# An antibody Fv against a Thiomonas TPR_2 repeat protein

The binder covers two helical stretches and their connecting loop on a tetratricopeptide TPR_2 repeat protein from Thiomonas. This surface is rich in lysine and arginine, with aspartates in the loop and a patch of leucines on the second helix.

Target sequence: MTPTPPKTRRQFEADAQKAHFARIRHVSKTCNDDLALRAKLLARCAELYREDLARAEADYRKQQSEAGQR

Starting Fv: VH: EVQLVESGGGLVQPGGSLRLSCVASGLTFNNYAVSWVRQAPGKGLEWVSAIDEDGGSTYYSDSVKGRFTISRDSSMNTLYLQMDSLRVEDTAVYFCARGLGSLPYDYYPPAIGFDYWGQGTLVTVSS VL: QSVVTQPPSVSAAPGQKVTISCSGGSFGSRSYGVSWYQQLPGTAPKLLIYDNKIQLSGIPDRFSGSKSGTSATLDITGLQTGDEADYYCGTWDDSLSAGVFGGGTKLTVL

Predicted starting complex, target first:
Amino acid sequence: MTPTPPKTRRQFEADAQKAHFARIRHVSKTCNDDLALRAKLLARCAELYREDLARAEADYRKQQSEAGQR
Amino acid sequence: EVQLVESGGGLVQPGGSLRLSCVASGLTFNNYAVSWVRQAPGKGLEWVSAIDEDGGSTYYSDSVKGRFTISRDSSMNTLYLQMDSLRVEDTAVYFCARGLGSLPYDYYPPAIGFDYWGQGTLVTVSS
Amino acid sequence: QSVVTQPPSVSAAPGQKVTISCSGGSFGSRSYGVSWYQQLPGTAPKLLIYDNKIQLSGIPDRFSGSKSGTSATLDITGLQTGDEADYYCGTWDDSLSAGVFGGGTKLTVL
């Protein structure tokens, strides 16, 4: 039995990408009768995605630091 | 013209029943959770009940649980509230409201972001 | 059980600024977005702010929202007499499986 290998940067990003897709799908199903609001909500989705990616990067760097890399 | 129109309010004695309806025109309830929100005379807003976009889940405030039943008819763009065992404290204007839902993460609770409201229907429970 | 608290009233002169707060102990580690509603006398509520800070179409820029920690705020600048209304915050409470509103804030423009 071997230990689980360290996660790649892309593997840390996977949850952020899932959340982003789910938010985009939700906005796409709603707000069809208010295009200005829909545009604001899509911009908000982009903000949330950037925040989630920043968290994923922090988690990746924490793994690398604990493994003695850097 | 875009509007939500509630009906079915009136005067009823304690222990009685009423059925409220809300019909959307110029907009759709499809893909939206919808709620009933009430306001007693001179008081604040109180959320009462919600039903999710496909009718699979229903939610009730503790004050009405077991007495009120929410339902929807997607083909008629209509929301209903069956109110049984009415009490004096149920006296209020009842609004229907369509919810945008929430954007945080991976769960979309039904009773957030009420972007359209009806003008309300008055329910008076009095002996 | 969670309680969502608003000041019962605020007042200021025309042209001034007010801040209305909304706080609750049940905003958890994942807080749901806070919405703000204006209710003019004798009318249905109107959504001003969605998801803490998103202004609805047709809402003037002088209405703005923010959220920090367990508290959310609605700021109204350039007050006008037509802003006299009751203001409510609203969100979802997972522990209750219920929508919740603050108790409301009466704004008076003097």

Numbering runs sequentially along each chain and follows no antibody scheme. All structures here are predictions, and every shift in binding is a model's assessment of them, with nothing measured.

At the start, the heavy chain holds the first helix and the loop. CDR-H3 reaches target Ala22, Arg23 and His26, and heavy-chain Arg98 forms a salt bridge with target Asp33. The light chain lies along the second helix, with CDR-L2 against target Leu37, Lys40, Leu41 and Arg44. Each mutant is compared with its parent, the best design up to that point.

## CDR-H3 and the light-chain contacts on the second helix

Heavy-chain Y105R, in CDR-H3, leaves predicted affinity about where it was. The tyrosine only grazes target Arg23, while the arginine sits near the like charge of target Arg55. Hydrogen bonds from heavy-chain Leu103 and Tyr108 to target Arg23 disappear, but Leu103 gains packing against target Arg23, Cys45 and Leu48. These effects may cancel, and the parent stays.

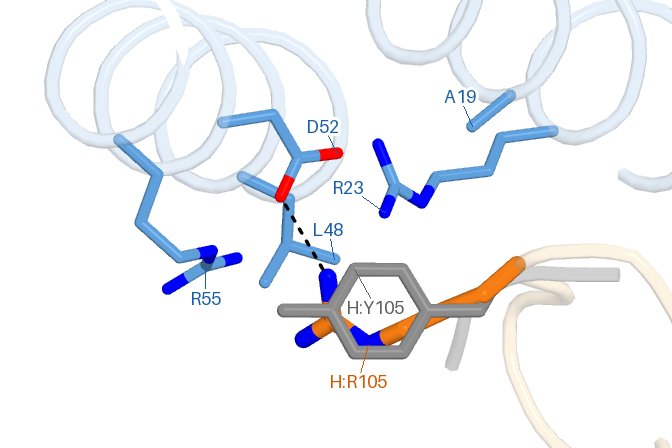
Heavy-chain Y105R, with the old side chain in gray, the new one in orange, and target Ala19, Arg23, Leu48, Asp52 and Arg55 in blue. The close-ups each come from a single predicted structure, whose polar contacts are dashed; the text counts only contacts that most of the models share.

Heavy-chain G101E/light-chain L56Y is predicted to bind far worse. In the parent, the CDR-H3 glycine brushes target His26 and the CDR-L2 leucine rests on target Leu37. The mutant cannot be placed reliably, so its contacts are unknown. Glutamate might crowd the loop, or tyrosine might spoil the fit between the leucines, but the two effects cannot be separated. Neither change is kept.

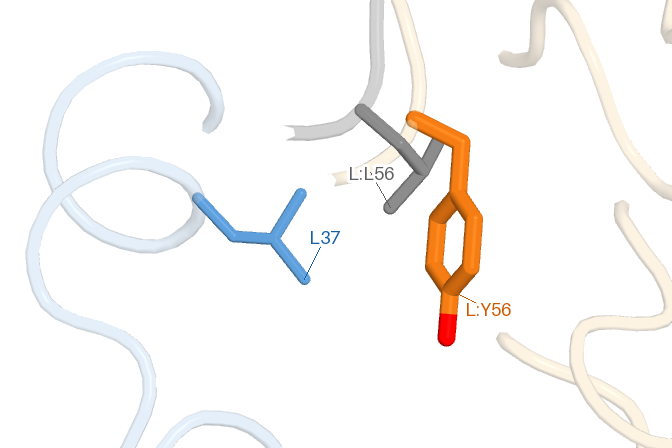
Light-chain L56Y beside target Leu37.

With heavy-chain L100Y/light-chain D51Y, predicted affinity falls, and the pair is dropped. Heavy-chain Leu100 had hydrogen-bonded through its backbone to target His26, and light-chain Asp51 had formed a salt bridge with target Arg44. No dependable pose emerges. Losing that charge pair is a plausible cost, though the larger ring in CDR-H3 could also contribute.

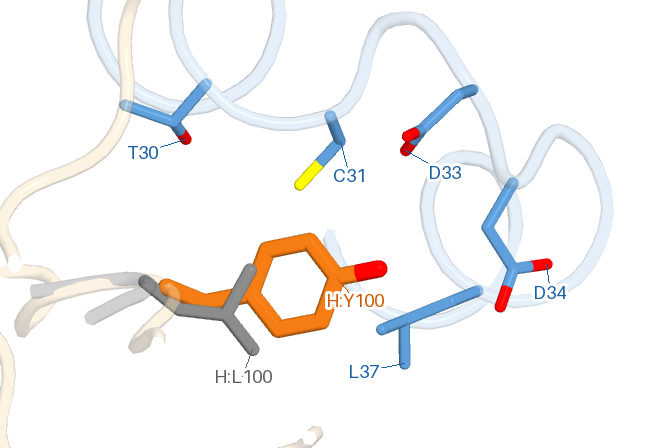
Heavy-chain L100Y with target Thr30, Cys31, Asp33, Asp34 and Leu37.

Light-chain Y50R, at the framework position just before CDR-L2, is predicted to bind worse. The tyrosine lies against target Leu41, whereas the arginine mutant has no trustworthy modelled arrangement. Probably a positive charge is a poor substitute for an aromatic ring over a leucine flanked by basic residues. Tyrosine stays.

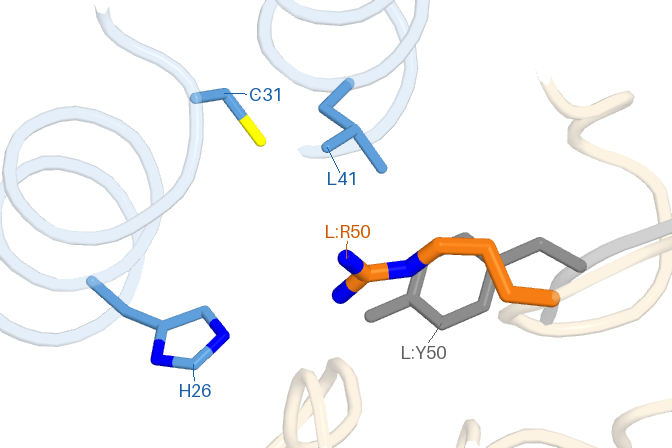
Light-chain Y50R with target His26, Cys31 and Leu41.

## The base of CDR-H3 and the leucine patch

Heavy-chain G99N, near the base of CDR-H3, raises predicted affinity. Neither glycine nor asparagine makes a lasting contact with the target, but the Fv shifts its position. Heavy-chain Tyr107 now meets target Lys18, heavy-chain Pro109 meets target Arg23, and light-chain Asp51 adds packing against target Arg44. In exchange, heavy-chain Leu103 loses its backbone hydrogen bond to target Arg23 and its contact with Arg44, and heavy-chain Tyr108 loses its bond to the backbone of target Ala22. The benefit looks indirect, perhaps from reshaping the loop at a flexible glycine. This mutant becomes the parent.

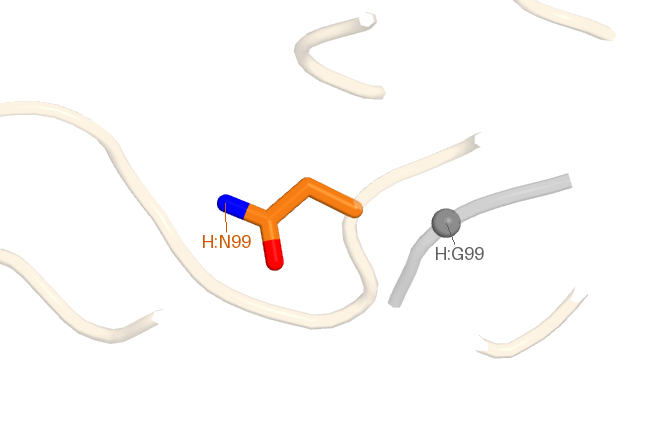
Heavy-chain G99N, with no target residue near enough to be drawn.

On this new parent, light-chain Y50R is predicted to bind far worse and is discarded. The tyrosine still covers target Leu41 in the parent, and the model again cannot settle on a pose with arginine there. A loss on both backgrounds suggests that this nonpolar contact matters in either orientation of the Fv.

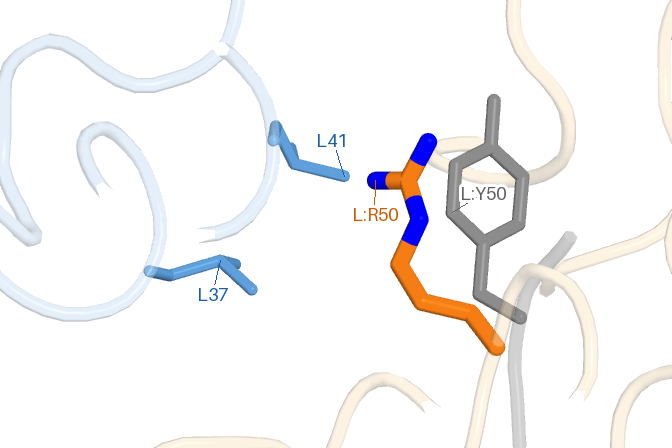
Light-chain Y50R with target Leu37 and Leu41.

Heavy-chain S102T/light-chain I54V is predicted to bind better. In CDR-H3, the serine's hydrogen bond to target His26 gives way to packing by threonine, which has an extra methyl group. In CDR-L2, the smaller valine keeps the isoleucine's contacts with target Lys40, Leu41 and Arg44. Light-chain Asp51 gains a backbone hydrogen bond to target Arg44, while light-chain Arg30 comes near the like charge of target Arg55. A snugger fit may explain the gain, but neither change can be credited alone. Both are carried forward.

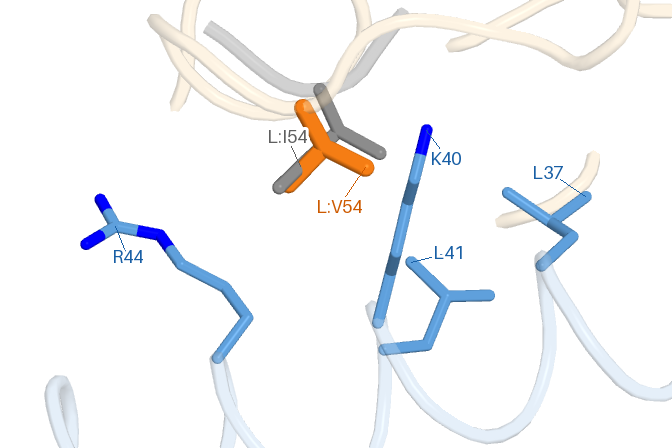
Light-chain I54V with target Leu37, Lys40, Leu41 and Arg44.

## CDR-H3 and CDR-H2 along the first helix

For heavy-chain G101A/Y108H, predicted affinity falls steeply. The parent's glycine lies at the edge of target His26 and its tyrosine leans on target Ala22, but the mutant's placement is too uncertain to read. There may be no room for alanine's methyl group, or the smaller, more polar histidine may cover the helix less well. The parent is retained.

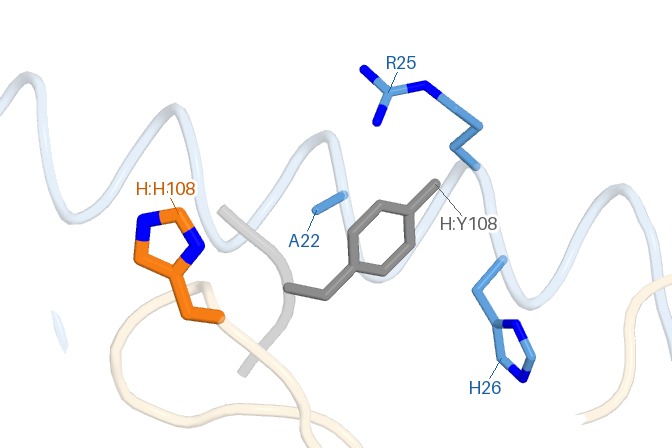
Heavy-chain Y108H, with the mutant laid onto the parent's pose, near target Ala22, Arg25 and His26.

Heavy-chain P104R, in the middle of CDR-H3, is predicted to bind better and becomes the parent. Neither residue holds a steady contact with the target. Heavy-chain Tyr108 gains packing against target Arg23, heavy-chain Pro109 leaves target Ala19 and Arg23, and light-chain Arg30 is no longer close to target Arg55. Removing proline's backbone constraint may let the loop settle differently, and less charge repulsion may help, but no direct contact explains the gain.

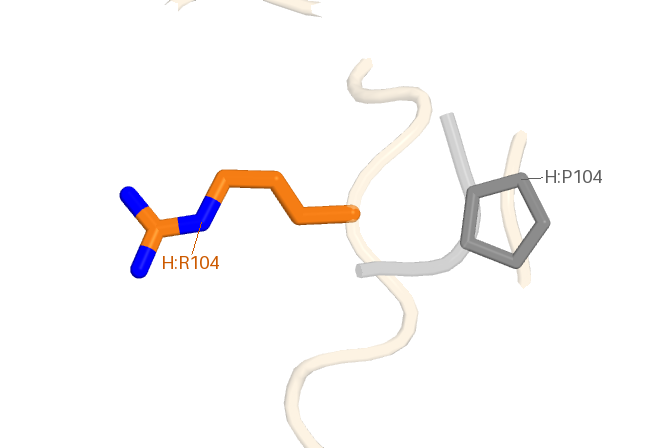
Heavy-chain P104R, with the old binder laid onto the new pose and no target residue close enough to draw.

In CDR-H2, heavy-chain E53W makes predicted affinity fall sharply. In the current parent the glutamate lies against target His26, whereas tryptophan finds no stable partner. Heavy-chain Thr102 also loses target His26, heavy-chain Tyr108 loses target Ala22, and heavy-chain Tyr32 moves its hydrogen bond from the backbone of target Cys31 to that of Thr30. The bulky ring seems to unsettle the neighboring contacts, and it is not kept.

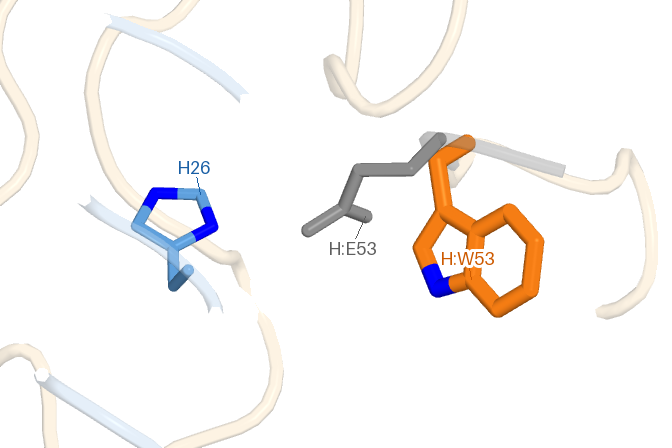
Heavy-chain E53W and target His26.

Heavy-chain E53D, at the same position, is predicted to bind worse. Aspartate keeps the charge but loses the contact with target His26, and a new hydrogen bond from heavy-chain Asn31 to the backbone of target Lys29 does not make up the difference. Taken with the tryptophan result, this suggests that glutamate's reach and slim shape matter, and that charge alone is insufficient. Glutamate stays.

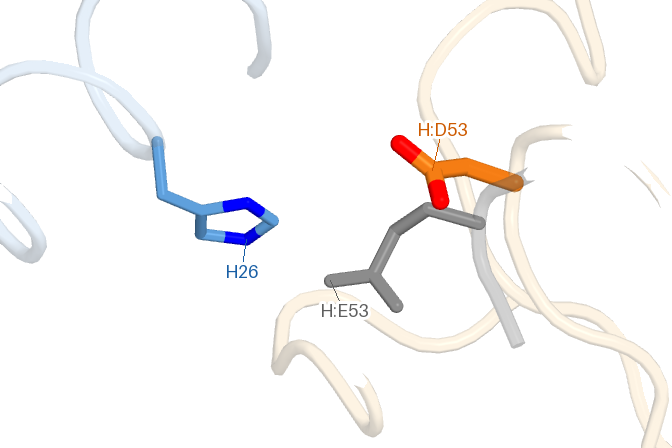
Heavy-chain E53D and target His26.

## The target's loop and the edges of the interface

Heavy-chain L100I is predicted to bind about as well as the parent and is not adopted. The backbone hydrogen bond to target His26 survives, while the side chain trades target Leu37 for Cys31. One nonpolar contact apparently serves as well as the other.

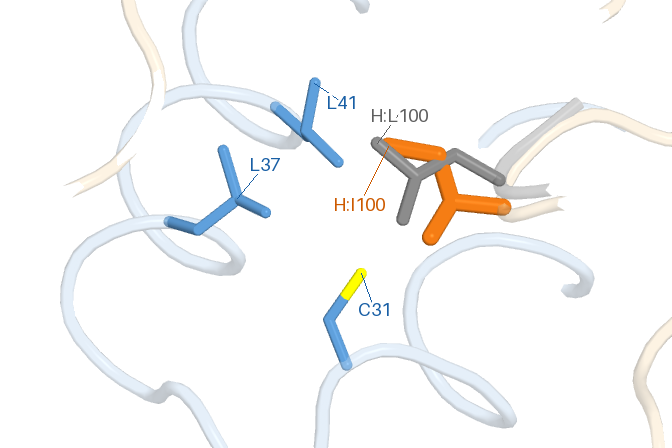
Heavy-chain L100I with target Cys31, Leu37 and Leu41.

With light-chain N52S, in CDR-L2, predicted affinity is essentially unchanged. Asparagine only skims target Arg44 and serine makes no persistent contact, so there was probably little to lose. The parent stands.

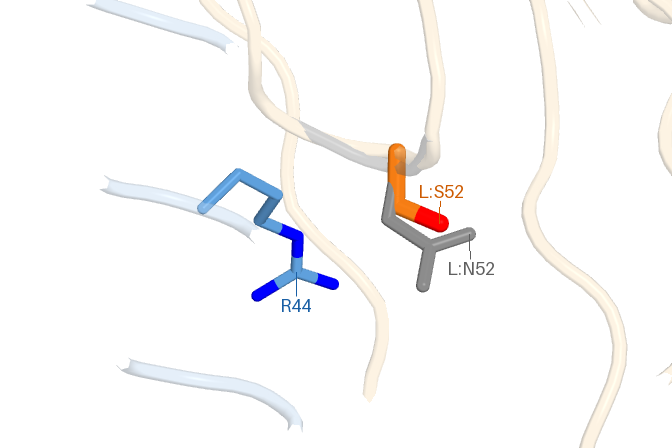
Light-chain N52S and target Arg44.

Back in CDR-H3, heavy-chain D106F/Y108G is predicted to bind far worse. Phenylalanine settles against target Ala22 and His26, where aspartate had hardly reached Ala22, but glycine gives up the tyrosine's packing against target Ala22 and Arg23. The Fv also moves: heavy-chain Leu103 regains target Arg23 and Arg44, while heavy-chain Thr102 and Tyr107 lose target His26 and Lys18, respectively. The new ring may be unable to replace the old one, although this pair does not isolate either change. Both are dropped.

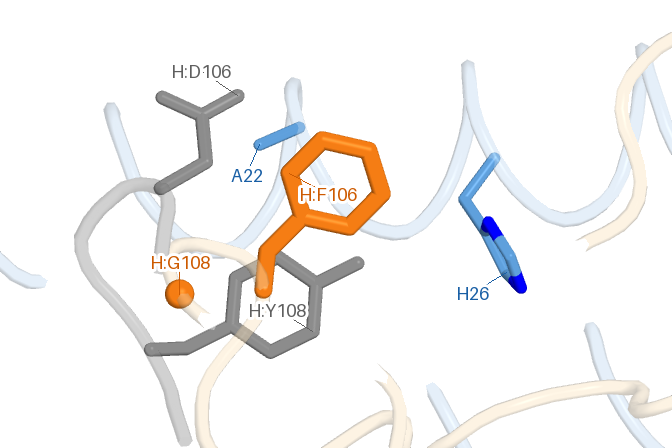
Heavy-chain D106F/Y108G, with the old binder laid onto the new pose, beside target Ala22 and His26.

Light-chain S31G, in CDR-L1, makes no clear difference to predicted affinity. Neither residue engages the target consistently. The adjacent light-chain Arg30 now lies against target Arg55, where added packing and like-charge repulsion may offset each other. Serine is retained.

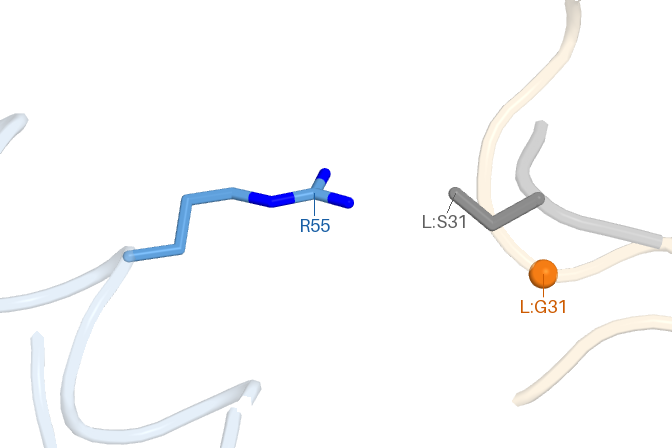
Light-chain S31G and target Arg55.

## The whole interface

The best design carries heavy-chain G99N/S102T/P104R and light-chain I54V. It is predicted to bind far better than the starting Fv, with moderate confidence in the modelled interface.

Final Fv: VH: EVQLVESGGGLVQPGGSLRLSCVASGLTFNNYAVSWVRQAPGKGLEWVSAIDEDGGSTYYSDSVKGRFTISRDSSMNTLYLQMDSLRVEDTAVYFCARNLGTLRYDYYPPAIGFDYWGQGTLVTVSS VL: QSVVTQPPSVSAAPGQKVTISCSGGSFGSRSYGVSWYQQLPGTAPKLLIYDNKVQLSGIPDRFSGSKSGTSATLDITGLQTGDEADYYCGTWDDSLSAGVFGGGTKLTVL

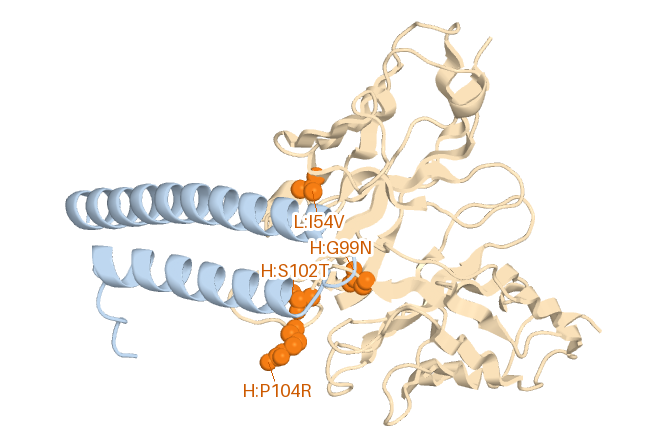
The final complex, with the target in pale blue, the binder in pale orange and the side chains that differ from the start as orange spheres.

On the second helix, the predictions favor nonpolar cover for target Leu37 and Leu41, supplied by light-chain Tyr50, Val54 and Leu56 and by heavy-chain Leu100, where isoleucine is also tolerated. Polar partners surround this patch. Light-chain Asp51 pairs with target Arg44, light-chain Lys53 with target Glu47, light-chain Ser57 with target Asp34, and heavy-chain Arg98 with target Asp33, though none of these was varied alone.

On the first helix, they favor a full-length glutamate at heavy-chain 53 and a compact threonine at heavy-chain 102 against target His26, with heavy-chain Tyr107 and Tyr108 covering target Lys18, Ala19, Ala22 and Arg23. Heavy-chain Asn99 and Arg104 are preferred despite making no steady contact, probably through their effect on loop shape.

The predictions argue against arginine at light-chain 50 and against tryptophan or aspartate at heavy-chain 53. More tentatively, since the evidence comes only from paired changes, they disfavor enlarging heavy-chain Gly101, replacing heavy-chain Tyr108, or putting tyrosine at heavy-chain 100 or light-chain 51 or 56.